Researcher: The target is a DUF3565 domain-containing protein from Hyphomicrobiales: MWRLVVEAPFEEDIELAVIDDEGIHALIFPCQRLSGGWANALTGEMLEVHPTHWRAWKMQRCDACDLH

The starting nanobody, numbered sequentially along its chain, is: QVQLVESGGGSVQAGGSLRLSCAASGYTADISLLGWFRQAPGKEREGVAALLAGSGPTYYADSVKGRFTVSLDNAKNTVYLQMNSLKPEDTALYYCAAAMTSPPSSSSRSVSIYWGQGTQVTVSA

The two are predicted to dock like this:
């Protein structure tokens, strides 16, 4: 279930979304809450995003998968 | 204009296989992630498989792990989804999606997300 972004935990992989009258507009990569804002969990880069809701990142990293 | 074009959908019996393709073109910023999403009638769109552009990790939904494989052909700017051991619950419209970030000219980066039109996958019992 989506929860309000103010409740988002720090330093955990999470899904971020804007939920508005047009629907749920989720980012498609895992994010993390940091003291300075929101970061892409895959790259560590800070993001210029204004989410309203969060939930736990549901997709699983595959350690044994072929990345090539 | 960014374009994502999916192909490879179709009908197959349970236990069968399909390979989806997504050709990406028209981008002017760095692609940070390419992935596959799906939506069945009456359900939310869900993530299926994704990879970080370059050599980063891959991600899978629990429901497809071990059956589906995402891969990238850099020479063709095409991402693939190999779907094996298909089940009726895999029936959905499958979308390719790309996340792109602005050039690094500040302390943070803007994100844009682009979606394809979708390709139907139907799995019969």

How does it sit?

Modeller: Nothing here has been made or assayed, so structures and binding effects alike are predictions. The binder's Leu33, Phe37, Ala99, Val111, Ile113 and Trp115 gather around a hydrophobic target patch, Leu27, Ile28 and Phe29. Binder Thr58 and Tyr60 make backbone hydrogen bonds to target Cys62 and Gln60, while binder Arg109 and Glu44 form salt bridges with target Glu45 and Arg55.

Researcher: In which direction does T58I/V111M push predicted binding?

Modeller: Downward, with no reliable pose left. In the parent sequence, the best design so far, Thr58 lies against target Leu67, and Val111 against target Leu27, Phe29 and Leu47. The longer methionine might crowd that patch, but either substitution could be responsible.

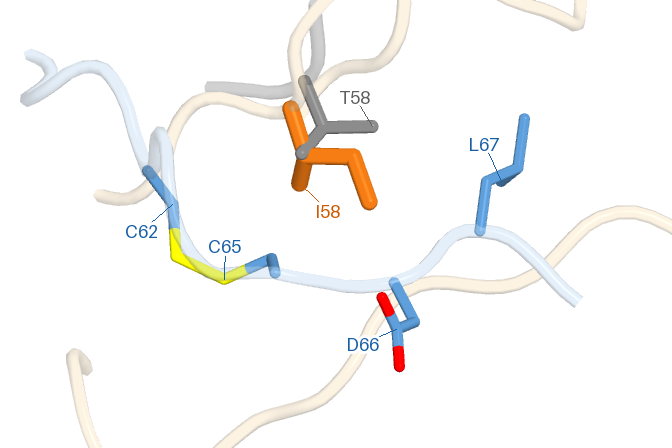
T58I beside target Cys62, Cys65, Asp66 and Leu67, with the old side chain gray, the new one orange and the target's residues blue. In every panel, a dashed line is a polar contact in that particular model; the description keeps to bonds found in a majority of the models.

Researcher: Does modelled binding survive L33R/R109Y intact?

Modeller: No, it weakens, and the placement becomes uncertain. Arginine brings a charge to where Leu33 meets the target's oily Ile28 and Phe29, while tyrosine cannot keep Arg109's salt bridge. Either could be costly.

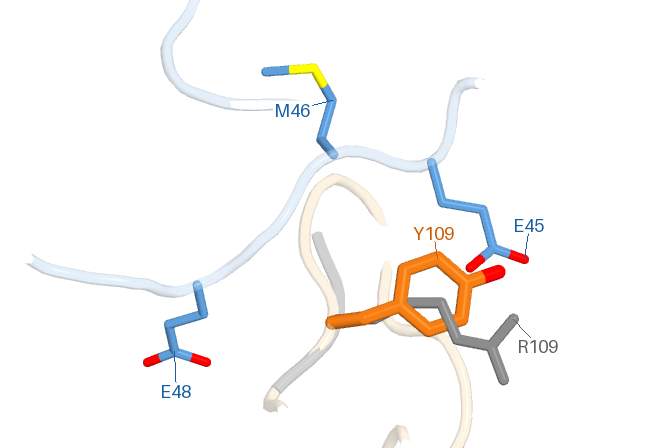
R109Y with target Glu45, Met46 and Glu48.

Researcher: Does S107V/R109Y give better predicted affinity than the parent sequence has?

Modeller: No, about equal, so the parent stays. Residue 107 only grazes target Met46 either way. Tyr109 gives up the salt bridge but still rests on target Glu45 and keeps the backbone hydrogen bonds to Met46 and Glu48. The charge seems dispensable, which makes L33R the likelier problem in the previous mutant.

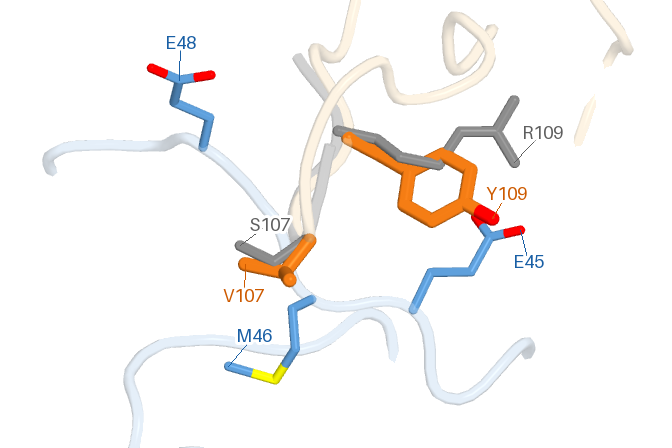
S107V/R109Y near target Glu45, Met46 and Glu48.

Researcher: Which way does Y59P/R109E move computed binding?

Modeller: Downward, without a dependable pose. Proline removes the Tyr59 ring from target Leu42, Met59, Gln60 and Arg61, and could distort the neighbouring backbone pairing. Glu109 would also put a negative charge near target Glu45.

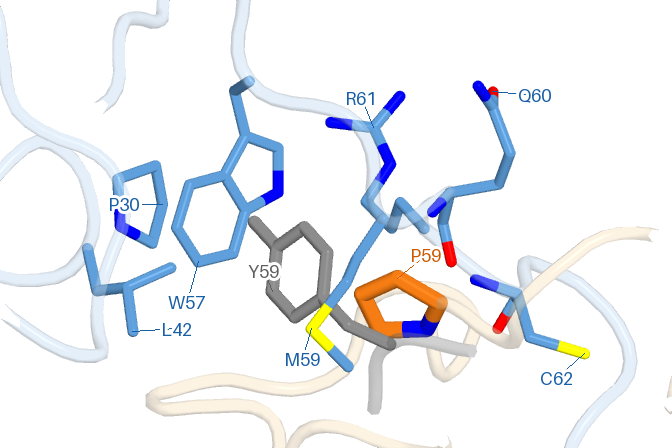
Y59P laid onto the parent's pose, with target Pro30, Leu42, Trp57 and Met59 through Cys62.

Researcher: Is binding predicted to survive S55V/I113F intact?

Modeller: No, it weakens, and the mutant has no convincing placement. Ser55 only brushes target Leu67, whereas Ile113 sits against target Leu27 and Ile28. A phenyl ring may be too bulky there, though this pair cannot establish that.

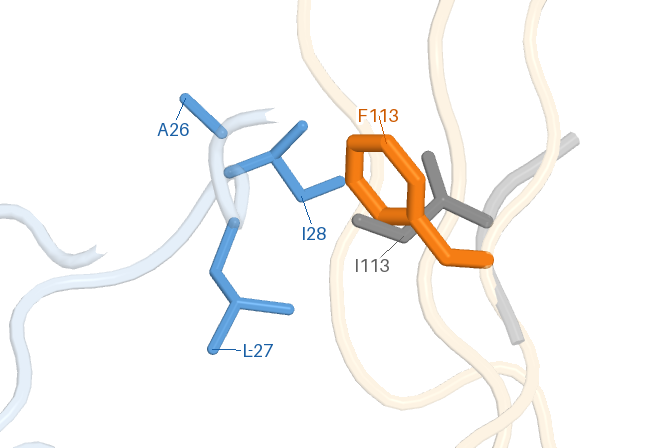
I113F beside target Ala26, Leu27 and Ile28.

Researcher: Does A97D/V111F give better expected affinity than the parent has?

Modeller: No, poorer, again without a trustworthy pose. Asp97 puts a charge where alanine skims target Ile28, and Phe111 adds bulk at the same hydrophobic patch. Both mutants enlarging Val111 lose the pose, suggesting limited room, although each carries another substitution.

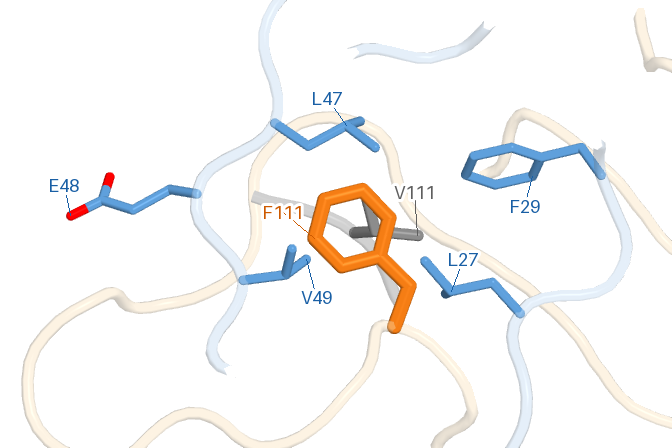
V111F among target Leu27, Phe29, Leu47, Glu48 and Val49.

Researcher: In which direction does L52F/T58L push modelled binding?

Modeller: Upward, and this becomes the parent sequence. Phe52 keeps leucine's contact with target Leu42 and also reaches Phe29. Leu58 retains the backbone bond to target Cys62 and adds Cys65 to its Leu67 contact. Nearby, binder Pro57 gains target Leu42, and Tyr59 gains target Trp57. Both substitutions plausibly cover more nonpolar surface, so neither takes sole credit.

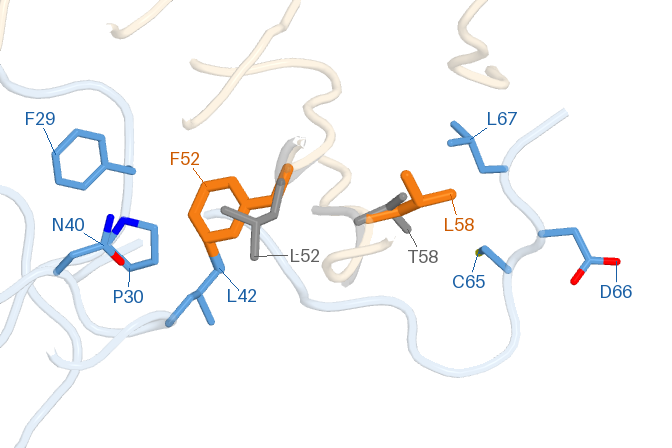
L52F/T58L with target Phe29, Pro30, Asn40, Leu42, Cys65, Asp66 and Leu67.

Researcher: Does predicted binding come through L58N/I113L intact?

Modeller: No, it weakens. Polar Asn58 keeps the backbone bond but loses the packing against target Cys65 and Leu67, and binder Pro57 slips off target Leu42. Leu113 touches the same residues as isoleucine, so lost hydrophobic contact at 58 is the more visible explanation.

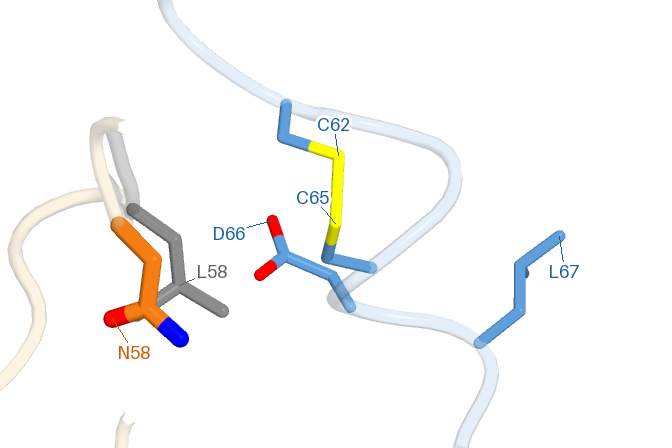
L58N near target Cys62, Cys65, Asp66 and Leu67.

Researcher: Does L58I/S110K improve on the parent's computed affinity?

Modeller: No, it is about equal, and neither is kept. Ile58 preserves leucine's contacts and adds target Asp66. Lys110 lies against target Glu48, which serine hardly reached. Isoleucine's fit at 58 here points toward V111M as the trouble in the first mutant, though the parent differs.

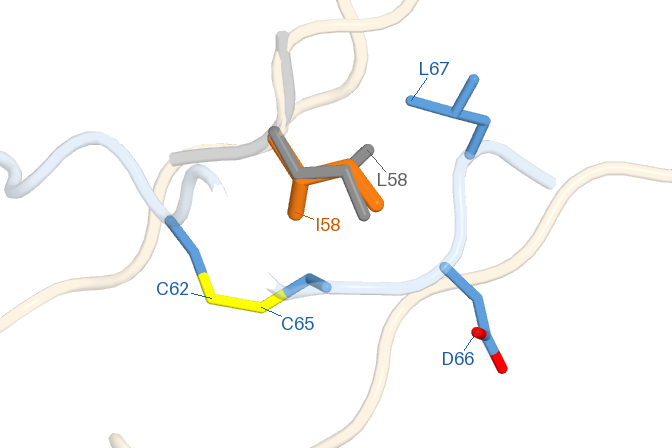
L58I near target Cys62, Cys65, Asp66 and Leu67.

Researcher: Where does L33V/L51F push predicted binding?

Modeller: Nowhere; it stays about level, so the parent stands. The smaller Val33 still meets target Ile28 and Phe29. Phe51 makes fuller contact with target Leu67 than leucine does, without an evident benefit.

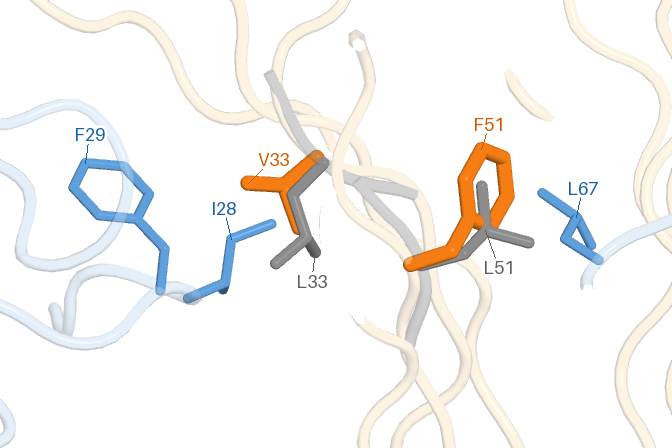
L33V/L51F with target Ile28, Phe29 and Leu67.

Researcher: Does modelled binding survive L33Y/S108Q intact?

Modeller: Yes, intact, though with no gain to carry forward. Tyr33 holds target Ile28 and Phe29 and extends to Leu42. Gln108 spreads from target Met46 to Leu47 and Glu48. Position 33 apparently accepts uncharged side chains of quite different sizes.

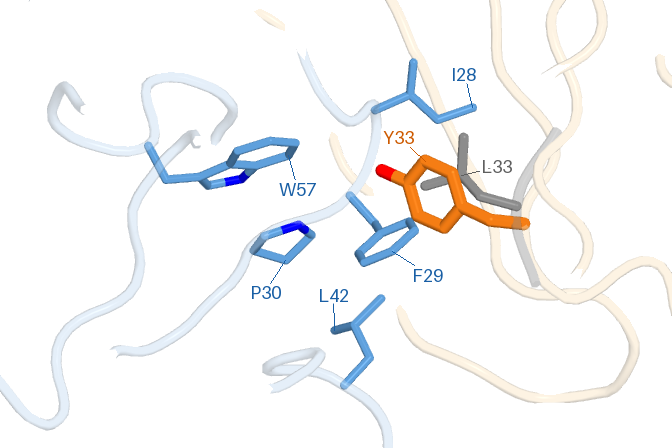
L33Y with target Ile28, Phe29, Pro30, Leu42 and Trp57.

Researcher: Does S32L/S110H give better predicted affinity than the parent has?

Modeller: No, about equal, and the parent is unchanged. Leu32 reaches target Phe29 and Asn40, where serine has no consistent contact, and His110 settles against target Glu48. These additions may be too peripheral to matter.

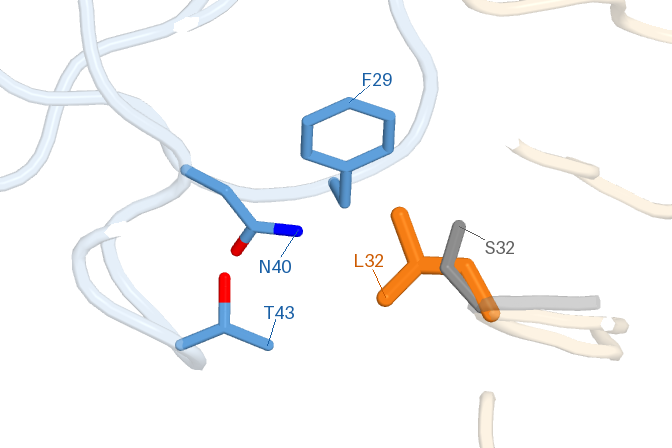
S32L near target Phe29, Asn40 and Thr43.

Researcher: In which direction does L33V/P57I push expected binding?

Modeller: Upward, making this the parent sequence. Val33 keeps target Ile28 and Phe29, Ile57 keeps proline's partners, target Leu42 and Arg61, and binder Ala97 now rests on target Ile28. These contacts explain little. L33V brings no gain alongside L51F, so P57I may be contributing, perhaps by freeing the backbone, but it is not isolated.

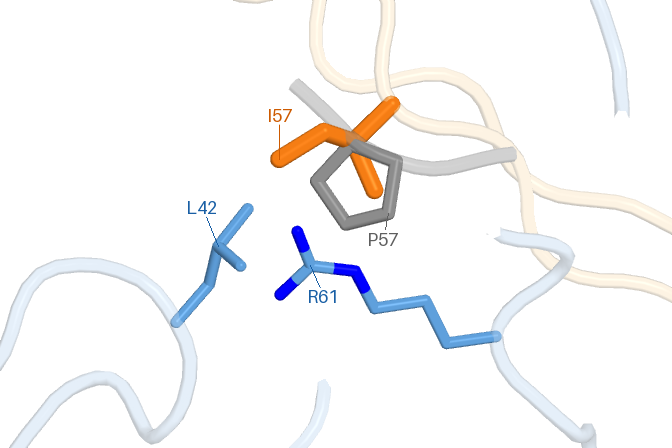
P57I beside target Leu42 and Arg61.

Researcher: Does computed binding survive S110K/I113V intact?

Modeller: Yes, and it improves, so both enter the parent sequence. Lys110 again lies against target Glu48, a complementary charge, though no salt bridge appears. Val113 retains target Leu27 and Ile28 with less bulk. Since S110K brings no gain alongside L58I, a better fit for valine is plausible but unproven.

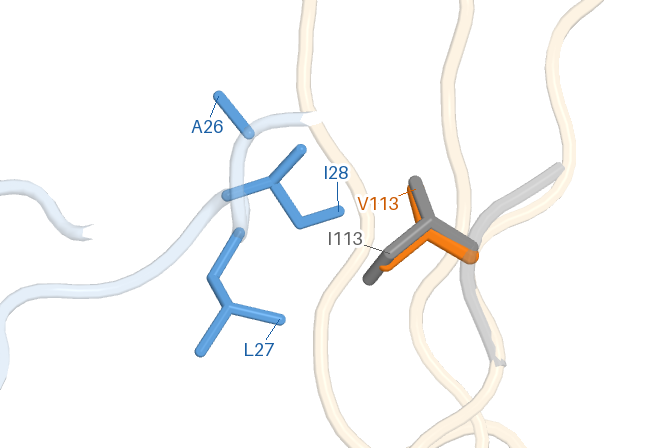
I113V beside target Ala26, Leu27 and Ile28.

Researcher: Does Y59I/S108L give better modelled affinity than the parent has?

Modeller: No, far poorer. Ile59 still touches target Trp57, Met59, Gln60 and Arg61 but loses Pro30, which tyrosine reaches in this parent. Binder Ala50 also loses target Met59, and Ile57 loses target Leu42. Leu108 gains the same neighbours as the tolerated glutamine, so I suspect the missing aromatic ring, which may brace this whole region.

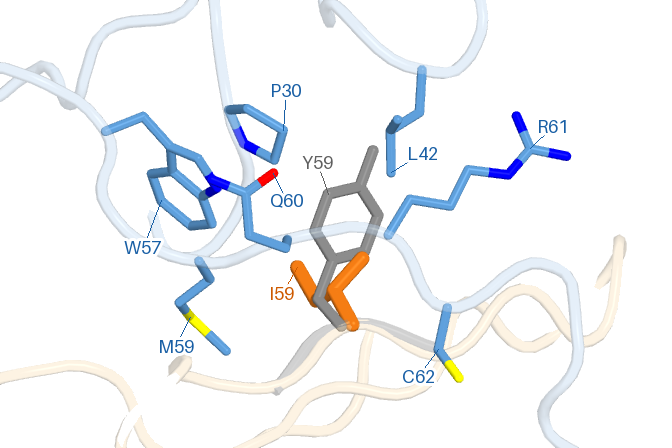
Y59I among target Pro30, Leu42, Trp57 and Met59 through Cys62.

Researcher: Which way does L51F/A98E move predicted binding?

Modeller: Downward. Residue 51 stays on target Leu67, and 98 still only skims target Ile28. Elsewhere contacts shuffle: binder Ile57, Tyr59 and Tyr60 lose target Leu42, Pro30 and Cys62 respectively, while Tyr59 gains Leu42 and Leu58 gains Asp66. L51F is tolerated in an earlier mutant, so suspicion falls on the new charge near the hydrophobic patch.

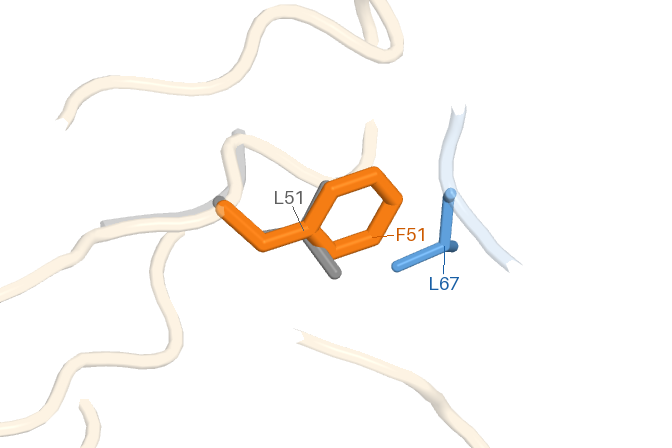
L51F beside target Leu67.

Researcher: Is binding expected to survive S108T/V113R intact?

Modeller: No, it weakens greatly. Arg113 leaves target Leu27 and Ile28 for His25 and Ala26, hydrogen bonding to the Ala26 backbone. Thr108 trades target Met46 for Val49, and binder Arg109 loses its packing on target Glu45. The new hydrogen bond probably cannot repay the lost hydrophobic contact, though both substitutions may contribute.

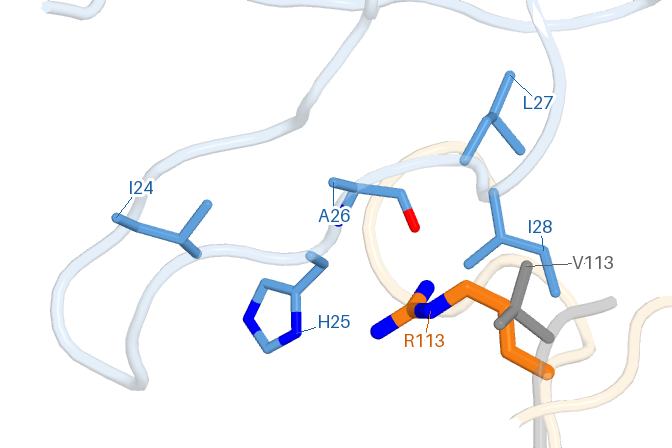
V113R along target Ile24 through Ile28.

Researcher: Which design is best overall?

Modeller: The one carrying L33V/L52F/P57I/T58L/S110K/I113V. It has a confidently modelled interface and is predicted to bind far better than the starting design: QVQLVESGGGSVQAGGSLRLSCAASGYTADISVLGWFRQAPGKEREGVAALFAGSGILYYADSVKGRFTVSLDNAKNTVYLQMNSLKPEDTALYYCAAAMTSPPSSSSRKVSVYWGQGTQVTVSA

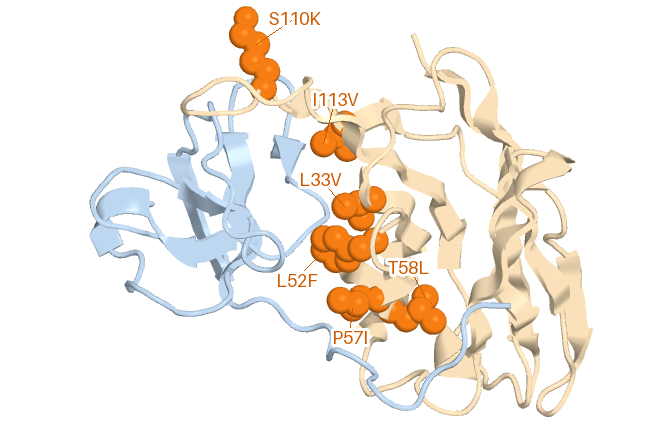
The whole final complex, with the target pale blue, the binder pale orange and side chains that differ from the start as orange spheres.

Researcher: What does this target want from a binder?

Modeller: The predictions favor hydrophobic cover for target Leu27, Ile28 and Phe29: compact valines at binder positions 111 and 113, an uncharged residue at 33 and alanines at 97 and 99, flanked by Phe37 and Trp115. Along CDR2 they favor Phe52 and Ile57 against target Leu42, leucine or isoleucine at 58 against target Cys65 and Leu67, and an aromatic Tyr59, with the backbone bonds from 58 and 60 preserved.

Binder positions 107 to 110 look more permissive, and 109 keeps its backbone bonds as either arginine or tyrosine. Because the substitutions come in pairs, the cautions are inferences: avoid charge at 33, 97, 98 and 113, extra bulk at 111 and 113, a polar residue at 58, and loss of the ring at 59.